Student: The target is a bacterial BON domain-containing protein: MDQSNDPADVEMTRKIRDAITSSEGLSVNARNVKVITQGGSVVLRGPVESEQEKQTIESIARNAAGGGRVDNQLEVAPGT

The starting binder is an antibody Fv: VH: QVQLQQSGADLVRPGASVKLSCTASGFTSTSYYMHWVKQRPEQGLEWIGRIYPRSGDTKYAPKFQDKATLTADTSSNTAYLQLSSLTSEDTAVYYCGRDLNIDSWGQGTTLTVSS VL: DIVMTQSQKLMSTSVGDRVSITCKASQIINVMLAWYQQKPGQSPKPLIYLVSNRHTGVPDRFTGSGSGTDFTLTINNVQSDDLADYFCLQRYKAGRTFGAGTKLELK

Backbone model:
Amino acid sequence: MDQSNDPADVEMTRKIRDAITSSEGLSVNARNVKVITQGGSVVLRGPVESEQEKQTIESIARNAAGGGRVDNQLEVAPGT
Amino acid sequence: QVQLQQSGADLVRPGASVKLSCTASGFTSTSYYMHWVKQRPEQGLEWIGRIYPRSGDTKYAPKFQDKATLTADTSSNTAYLQLSSLTSEDTAVYYCGRDLNIDSWGQGTTLTVSS
Amino acid sequence: DIVMTQSQKLMSTSVGDRVSITCKASQIINVMLAWYQQKPGQSPKPLIYLVSNRHTGVPDRFTGSGSGTDFTLTINNVQSDDLADYFCLQRYKAGRTFGAGTKLELK
Repeated sequence: MDQSNDPADVEMTRKIRDAITSSEGLSVNARNVKVITQGGSVVLRGPVESEQEKQTIESIARNAAGGGRVDNQLEVAPGT
Repeated sequence: QVQLQQSGADLVRPGASVKLSCTASGFTSTSYYMHWVKQRPEQGLEWIGRIYPRSGDTKYAPKFQDKATLTADTSSNTAYLQLSSLTSEDTAVYYCGRDLNIDSWGQGTTLTVSS
Repeated sequence: DIVMTQSQKLMSTSVGDRVSITCKASQIINVMLAWYQQKPGQSPKPLIYLVSNRHTGVPDRFTGSGSGTDFTLTINNVQSDDLADYFCLQRYKAGRTFGAGTKLELK
């Protein structure tokens, strides 16, 4: 899925990015995940440090999508 | 089954310092935050701060920035809360908690500051 | 700092009732809201994380709802074992902040 140019999708990506970067305690990896929106759907990609980070980012995305599809492709890959 | 075991109750005089400990066992991941929380009967729960033991990275609530020091020893899976310049306002139960959601809690350590 | 307000400090109820405990944030906190239960002499126990997700072992009569600034913990069919203090916690930014708590007791 490619990032849509639709203003509603672009705004959704912005809201998700803002909430991720504002969230207390997320790792550098979690703050740098890719967020792709199209037609009200969201795809999440990249490494995170824990299952709790994965769940946190999914909940942010679902809140922004308002019932739209969220495809959580995040992978738990703890740093050393 | 993550378990957090805290150090025992302590009675100290005003002006002293104290170091409380929290030892973790049963962890399935190496990536975790350790949090410290203060509870007084009339004040409820107050978040003191957290540490990421692997890096030593800390964050403190502003109220505790000059009161508390968080450290950790990854070899013993132990986190520490040091409280300085103790006053009667520091009399409380102190809890440690684990992970981003704070989903595991220690049993609490009662600290009494009394002249 | 983000202030979390639980406007009811004490709520009286009866077994079998439905109770709603509210928590209001001083600014938008997205979905970064948790609920904890605490009984006298015990540590807080996790109840709900990320607004509406029950922790393992939490009965389904506990439900969480809300978004943004206004959040609710609902207990359906209250049991005597549910009599406790309930705290909300935000973890959005500027550290973490608990509400002052709501005590649930029997009439």

Where do they meet?

Tutor: The modelled site spans helical residues A19, S22, Q52, E53, Q55, T56, S59, I60 and N63, and loop residues S23 to L26, E49 and P78 to T80. Target residues have no prefix, while H: and L: mark the binder's heavy and light chains, each numbered sequentially. Every structure and outcome here is computed, with no measurement behind it.

Student: The starting design is the current lead. H:Y33 hydrogen-bonds to the G25 backbone, while H:L100, in CDR-H3, rests against G25, Q52 and E53. What do H:Y33T and H:L100F do?

Tutor: The pair ranks far worse. Threonine makes no lasting contact, and phenylalanine touches L26, Q52 and E53 but loses the backbone hydrogen bond to Q52. Both let go of G25, which may be the cost.

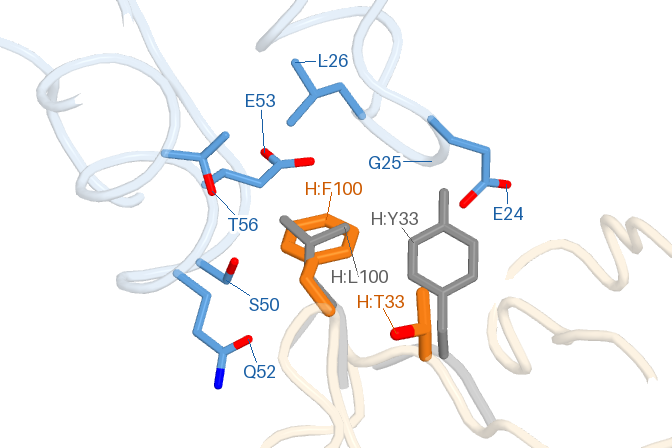
H:L100F and H:Y33T near G25, L26, Q52 and E53, with old side chains gray, new ones orange and target residues blue. The close-ups each come from a single predicted structure, whose polar contacts are dashed; the text follows the consensus of the predictions, so the two can differ.

Student: L:N30, in CDR-L1, grazes A19, I60 and N63, and L:R96, in CDR-L3, forms a salt bridge with E24. What about L:N30I with L:R96V?

Tutor: The modelled interface deteriorates. Isoleucine settles against A19 and N63, but valine hardly reaches E24. Losing arginine's charge pairing is the likelier cause, even though H:K59 picks up a bridge to E24.

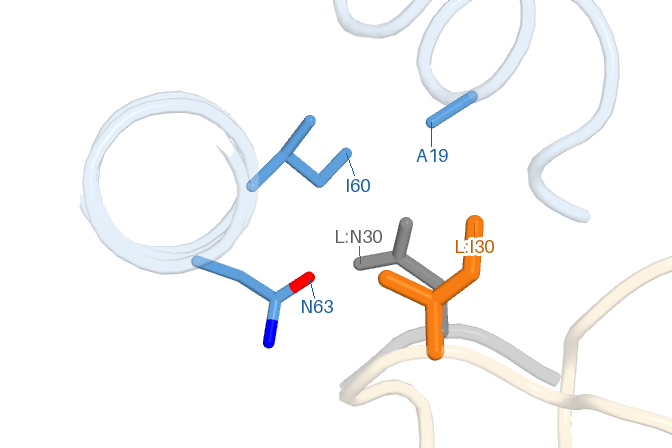
L:N30I beside A19, I60 and N63.

Student: Suppose H:L100N replaces the leucine against G25, Q52 and E53, and L:N53E alters a CDR-L2 residue that just brushes S59?

Tutor: That ranks far lower, with no reliable binding pose. Asparagine offers less nonpolar surface, and glutamate adds negative charge near an acidic site, so either could be responsible.

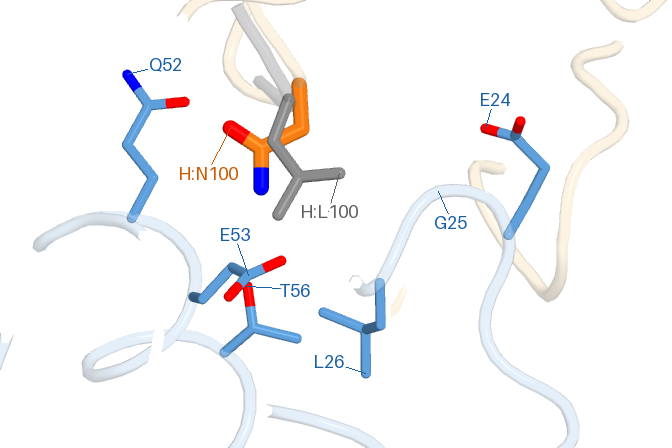
H:L100N overlaid on the lead's pose, near G25, Q52 and E53.

Student: L:L50 lies along the helix at Q55, T56 and S59, and L:G95 is at the fringe of E24. How do L:L50F and L:G95L fare?

Tutor: They underperform badly in silico, leaving the binder's placement uncertain. Both add bulk, so crowding is plausible, as is the loss of glycine's flexibility in CDR-L3.

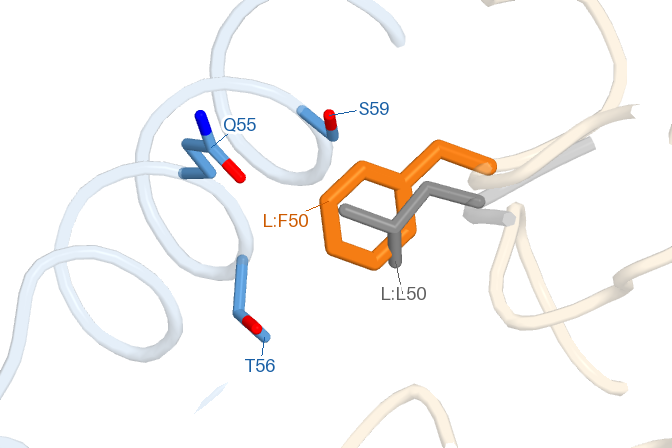
L:L50F beside Q55, T56 and S59.

Student: Now L:N30I comes with L:Y92N. The tyrosine covers A19 and S22, and its backbone hydrogen-bonds to that of E24.

Tutor: This step is predicted to be roughly neutral, so the lead stays. Asparagine gives up the packing but keeps the backbone bond, L:I30 meets A19 and N63, and L:K93 gains a backbone bond to S22. The ring seems dispensable here, perhaps because its neighbours compensate.

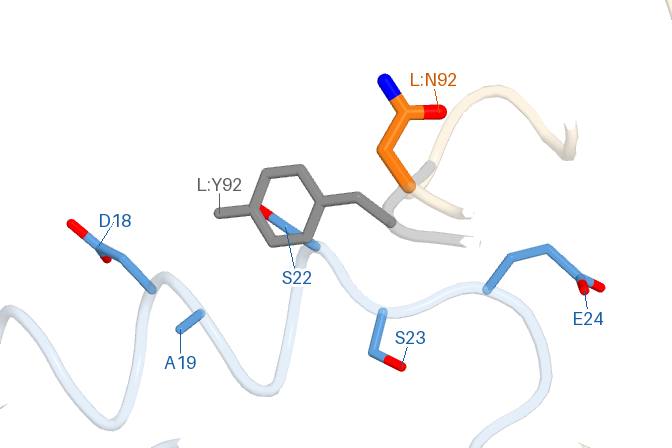
L:Y92N near A19, S22 and E24.

Student: H:S31, in CDR-H1, hydrogen-bonds to E49. What if H:S31K accompanies L:N30I?

Tutor: The modelled interface improves, and both changes enter the current lead. Lysine forms a salt bridge with E49, bonds to the P78 backbone and touches G79, although H:R54 loses its own bridge to E49. Isoleucine again lies against A19 and N63. Lysine's reach and isoleucine's nonpolar surface may both help.

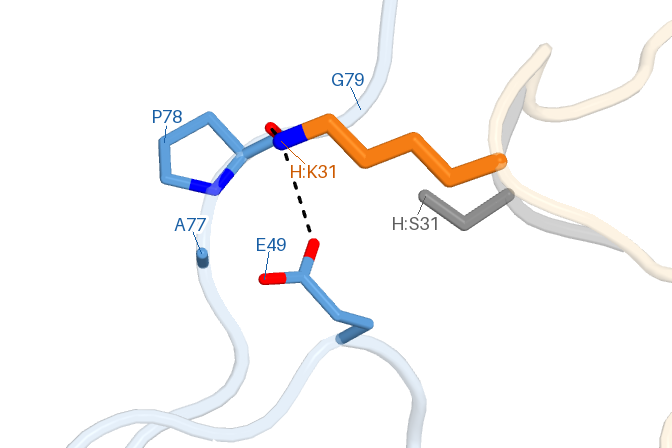
H:S31K near E49, P78 and G79.

Student: L:R91 hydrogen-bonds to T56, and L:Y92 now contacts S22 and the E24 backbone. What happens with L:R91N and L:Y92F?

Tutor: The design ranks far worse. Phenylalanine preserves the tyrosine's contacts, but the shorter asparagine no longer holds T56. Elsewhere, H:R50 loses its salt bridge to E24 while L:K93 gains one. I suspect the arginine's removal, though it is not isolated.

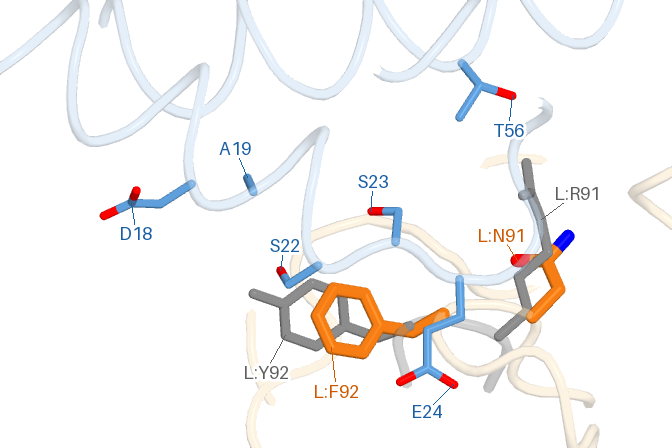
L:Y92F and L:R91N near S22, E24 and T56.

Student: H:K59, in CDR-H2, leans on E24, and L:V31 on S59 and N63. What comes of H:K59D with L:V31L?

Tutor: They are predicted to be strongly deleterious. Aspartate sits close to E24, where like charges probably repel. Leucine adds contact with I60, but L:L50 slips off Q55 and S59, and the backbone bond to E24 shifts from L:Y92 to L:R91.

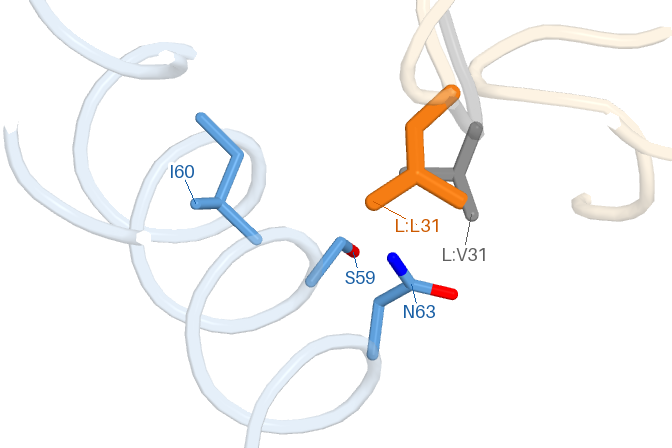
L:V31L beside S59, I60 and N63.

Student: Take H:K31S, removing the lysine at E49, P78 and G79, together with L:Y92H, at S22 and E24.

Tutor: This ranks lower. Serine manages only a hydrogen bond to E49, and histidine makes faint contact, without the backbone bond to E24. Either loss could account for it.

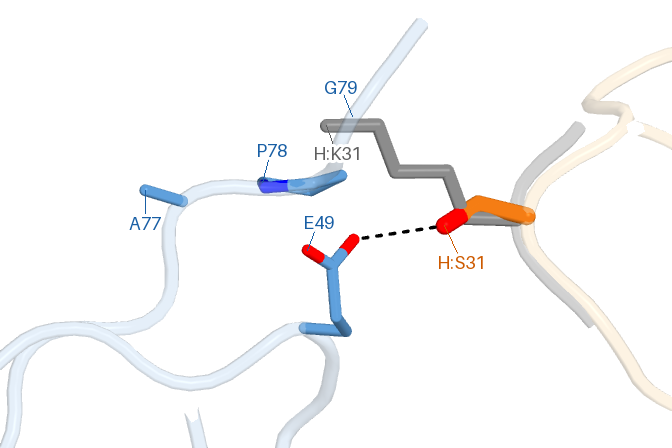
H:K31S near E49, P78 and G79.

Student: H:R50 forms a salt bridge with E24, H:K59 lies beside that glutamate, H:D99 skims Q52 and H:L100 packs against it. What about H:R50K, H:K59R, H:D99L and H:L100Y?

Tutor: Together they rank far worse, and no trustworthy pose emerges. The charges facing E24 are preserved, so altered geometry there or extra bulk in CDR-H3 may be the trouble.

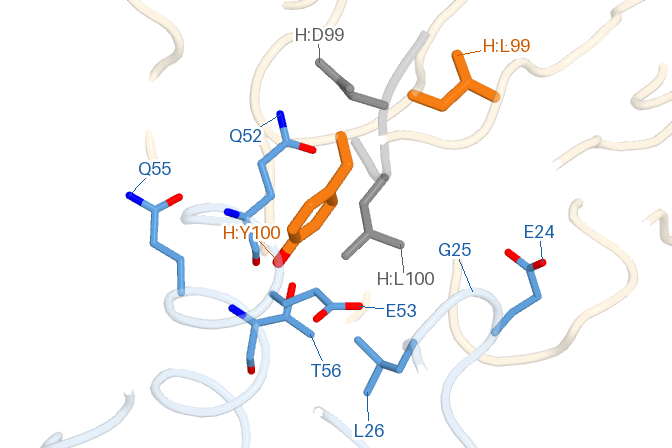
H:L100Y and H:D99L overlaid on the lead's pose, near G25, Q52 and E53.

Student: Consider H:Y33L, H:R50Q, H:N101E and L:R91E. The old residues touch G25, E24, Q52 and T56, respectively.

Tutor: The modelled interface deteriorates sharply, and its geometry becomes unreliable. Removing arginines while adding glutamates makes the binder much more negative, which probably suits E24 and E53 poorly. H:Y33L cannot be judged in that company.

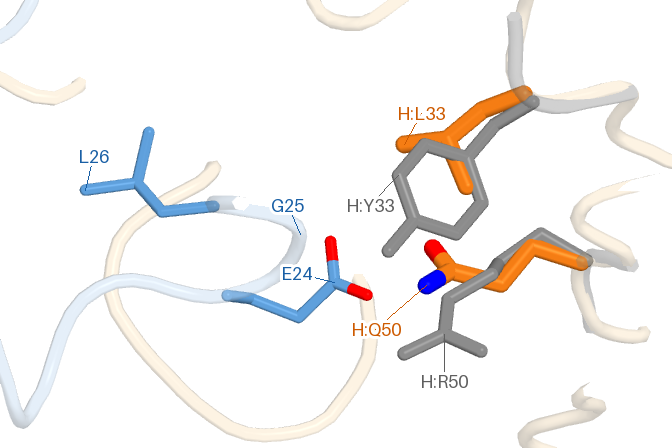
H:Y33L and H:R50Q overlaid on the lead's pose, near E24, G25 and L26.

Student: How does H:L100Q, at G25, Q52 and E53, do alongside L:G95S, at the edge of E24?

Tutor: It underperforms in silico. Glutamine hydrogen-bonds to the G25 backbone and holds on to Q52, but stops packing against G25 and E53. Serine has no stable partner, and H:N101 loses its backbone bond to Q52. A polar bond may be a poor trade for leucine's fit.

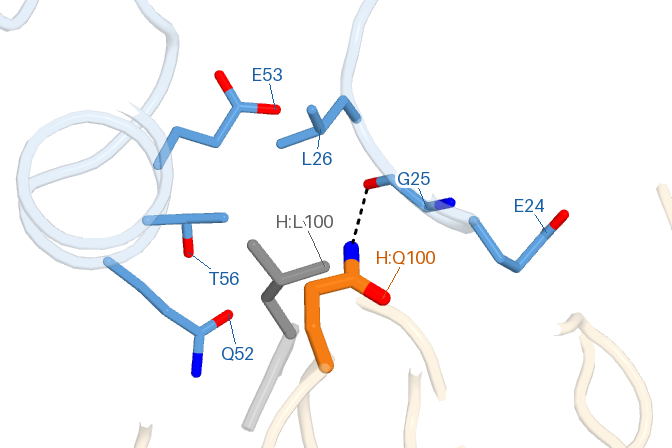
H:L100Q near G25, Q52 and E53.

Student: What about H:Y33I and H:L100Y, both at G25, plus L:L50E on the helix around T56 and L:R96Y at E24?

Tutor: That combination ranks far lower, with no convincing docked arrangement. It removes a salt bridge partner, puts a charge where leucine packed and enlarges H:L100, and any of these might matter.

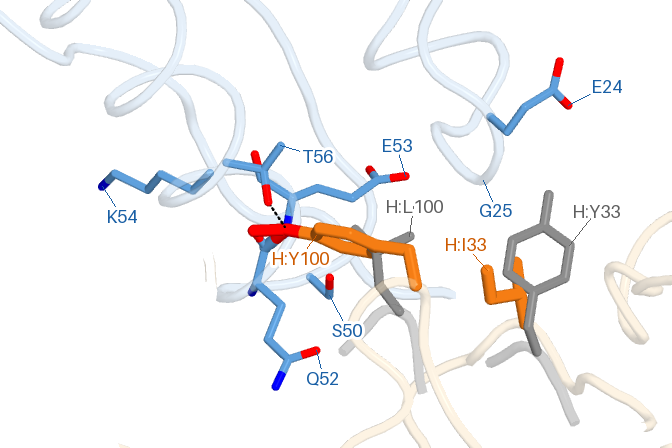
H:L100Y and H:Y33I near G25, Q52 and E53.

Student: H:D99 only skims Q52, and L:H55, in CDR-L2, has no persistent target contact. What do H:D99N and L:H55Q do?

Tutor: They are predicted to be beneficial, and both are carried forward. The new residues touch the target no more than the old ones, so contacts do not explain the gain. Shedding a negative charge near an acidic surface is one possibility.

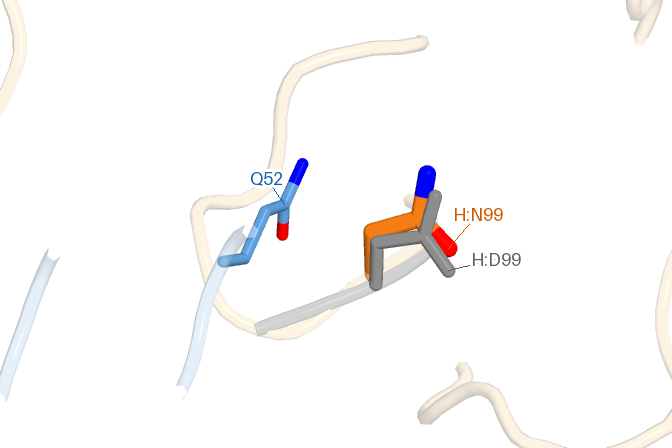
H:D99N beside Q52.

Student: In the current lead, H:K31 contacts E49, A77 and G79, H:Y33 packs and hydrogen-bonds at G25, and H:Y52 and L:V51 have no steady partners. What follows from H:K31S, H:Y33L, H:Y52N and L:V51L?

Tutor: The set outperforms the lead in silico and replaces it. Serine only brushes E49, leucine covers G25 without a hydrogen bond, and H:N52 and L:L51 stay uninvolved. L:Y92 regains A19 and L:R96 bonds to the E24 backbone, while L:M32 leaves I60 and L:Y49 leaves Q55. The cause is unclear, but neither the lysine nor the tyrosine's hydroxyl appears essential.

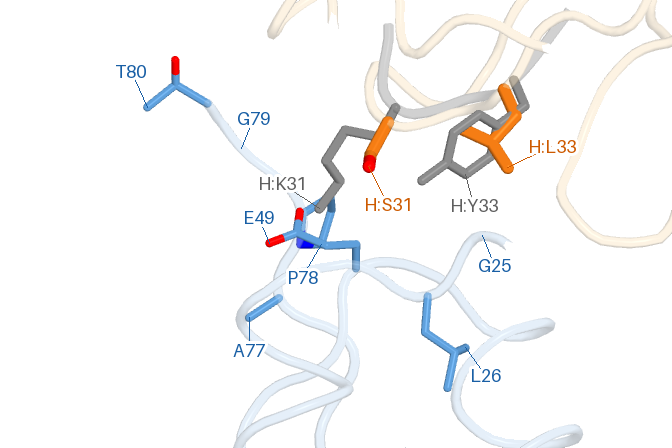
H:K31S and H:Y33L near G25, E49 and G79.

Student: H:L100 still sits against G25, Q52 and E53, and L:K93 against S22. What about H:L100H with L:K93N?

Tutor: They rank far worse, without a dependable pose. Histidine's polar ring may fit poorly in leucine's place, and losing a positive charge near E24 could add to that.

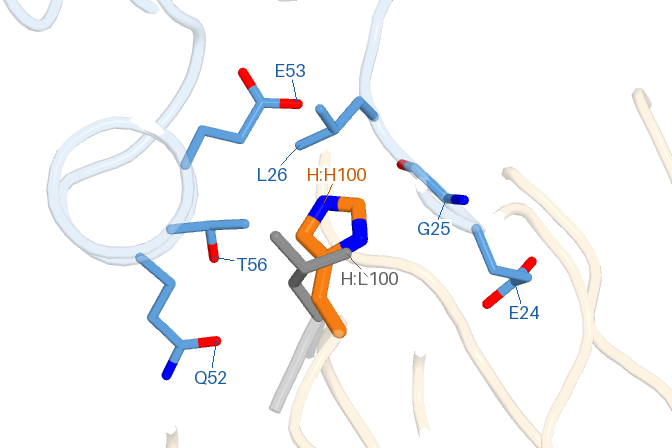
H:L100H overlaid on the lead's pose, near G25, Q52 and E53.

Student: Which design comes out best overall?

Tutor: It carries H:Y33L, H:Y52N, H:D99N, L:N30I, L:V51L and L:H55Q, with H:S31 restored. It ranks far better than the start, and its predicted interface is confident.

Its sequence is: VH: QVQLQQSGADLVRPGASVKLSCTASGFTSTSYLMHWVKQRPEQGLEWIGRINPRSGDTKYAPKFQDKATLTADTSSNTAYLQLSSLTSEDTAVYYCGRNLNIDSWGQGTTLTVSS VL: DIVMTQSQKLMSTSVGDRVSITCKASQIIIVMLAWYQQKPGQSPKPLIYLLSNRQTGVPDRFTGSGSGTDFTLTINNVQSDDLADYFCLQRYKAGRTFGAGTKLELK

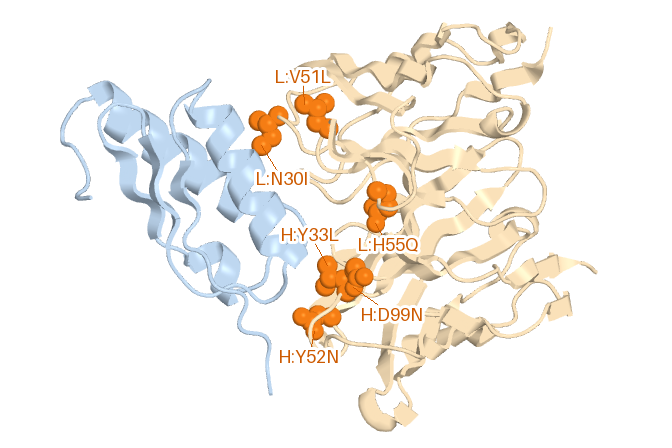
The whole final complex, with the target pale blue, the binder pale orange and side chains that differ from the start as orange spheres.

Student: So what does this target want from a binder?

Tutor: The predictions favor positive charge around E24, with salt bridges from H:R50 and L:R96, packing from framework residue H:W47 and a backbone bond from L:Y92. They favor leucine at H:L100, against G25, Q52 and E53, with H:N101 and H:D103 hydrogen-bonding to Q52. Along that helix, L:R91 reaches T56, while L:V31, L:M32 and L:L50 supply moderately sized nonpolar side chains. There is more freedom at H:S31, at H:L33, where leucine or tyrosine can cover G25, and in the side chain of L:Y92.

Since changes always come in groups, individual blame remains an inference. Still, the predictions argue against adding acidic residues near E24, removing the arginines at E24 and T56, and trading H:L100 or L:L50 for aromatic or polar side chains.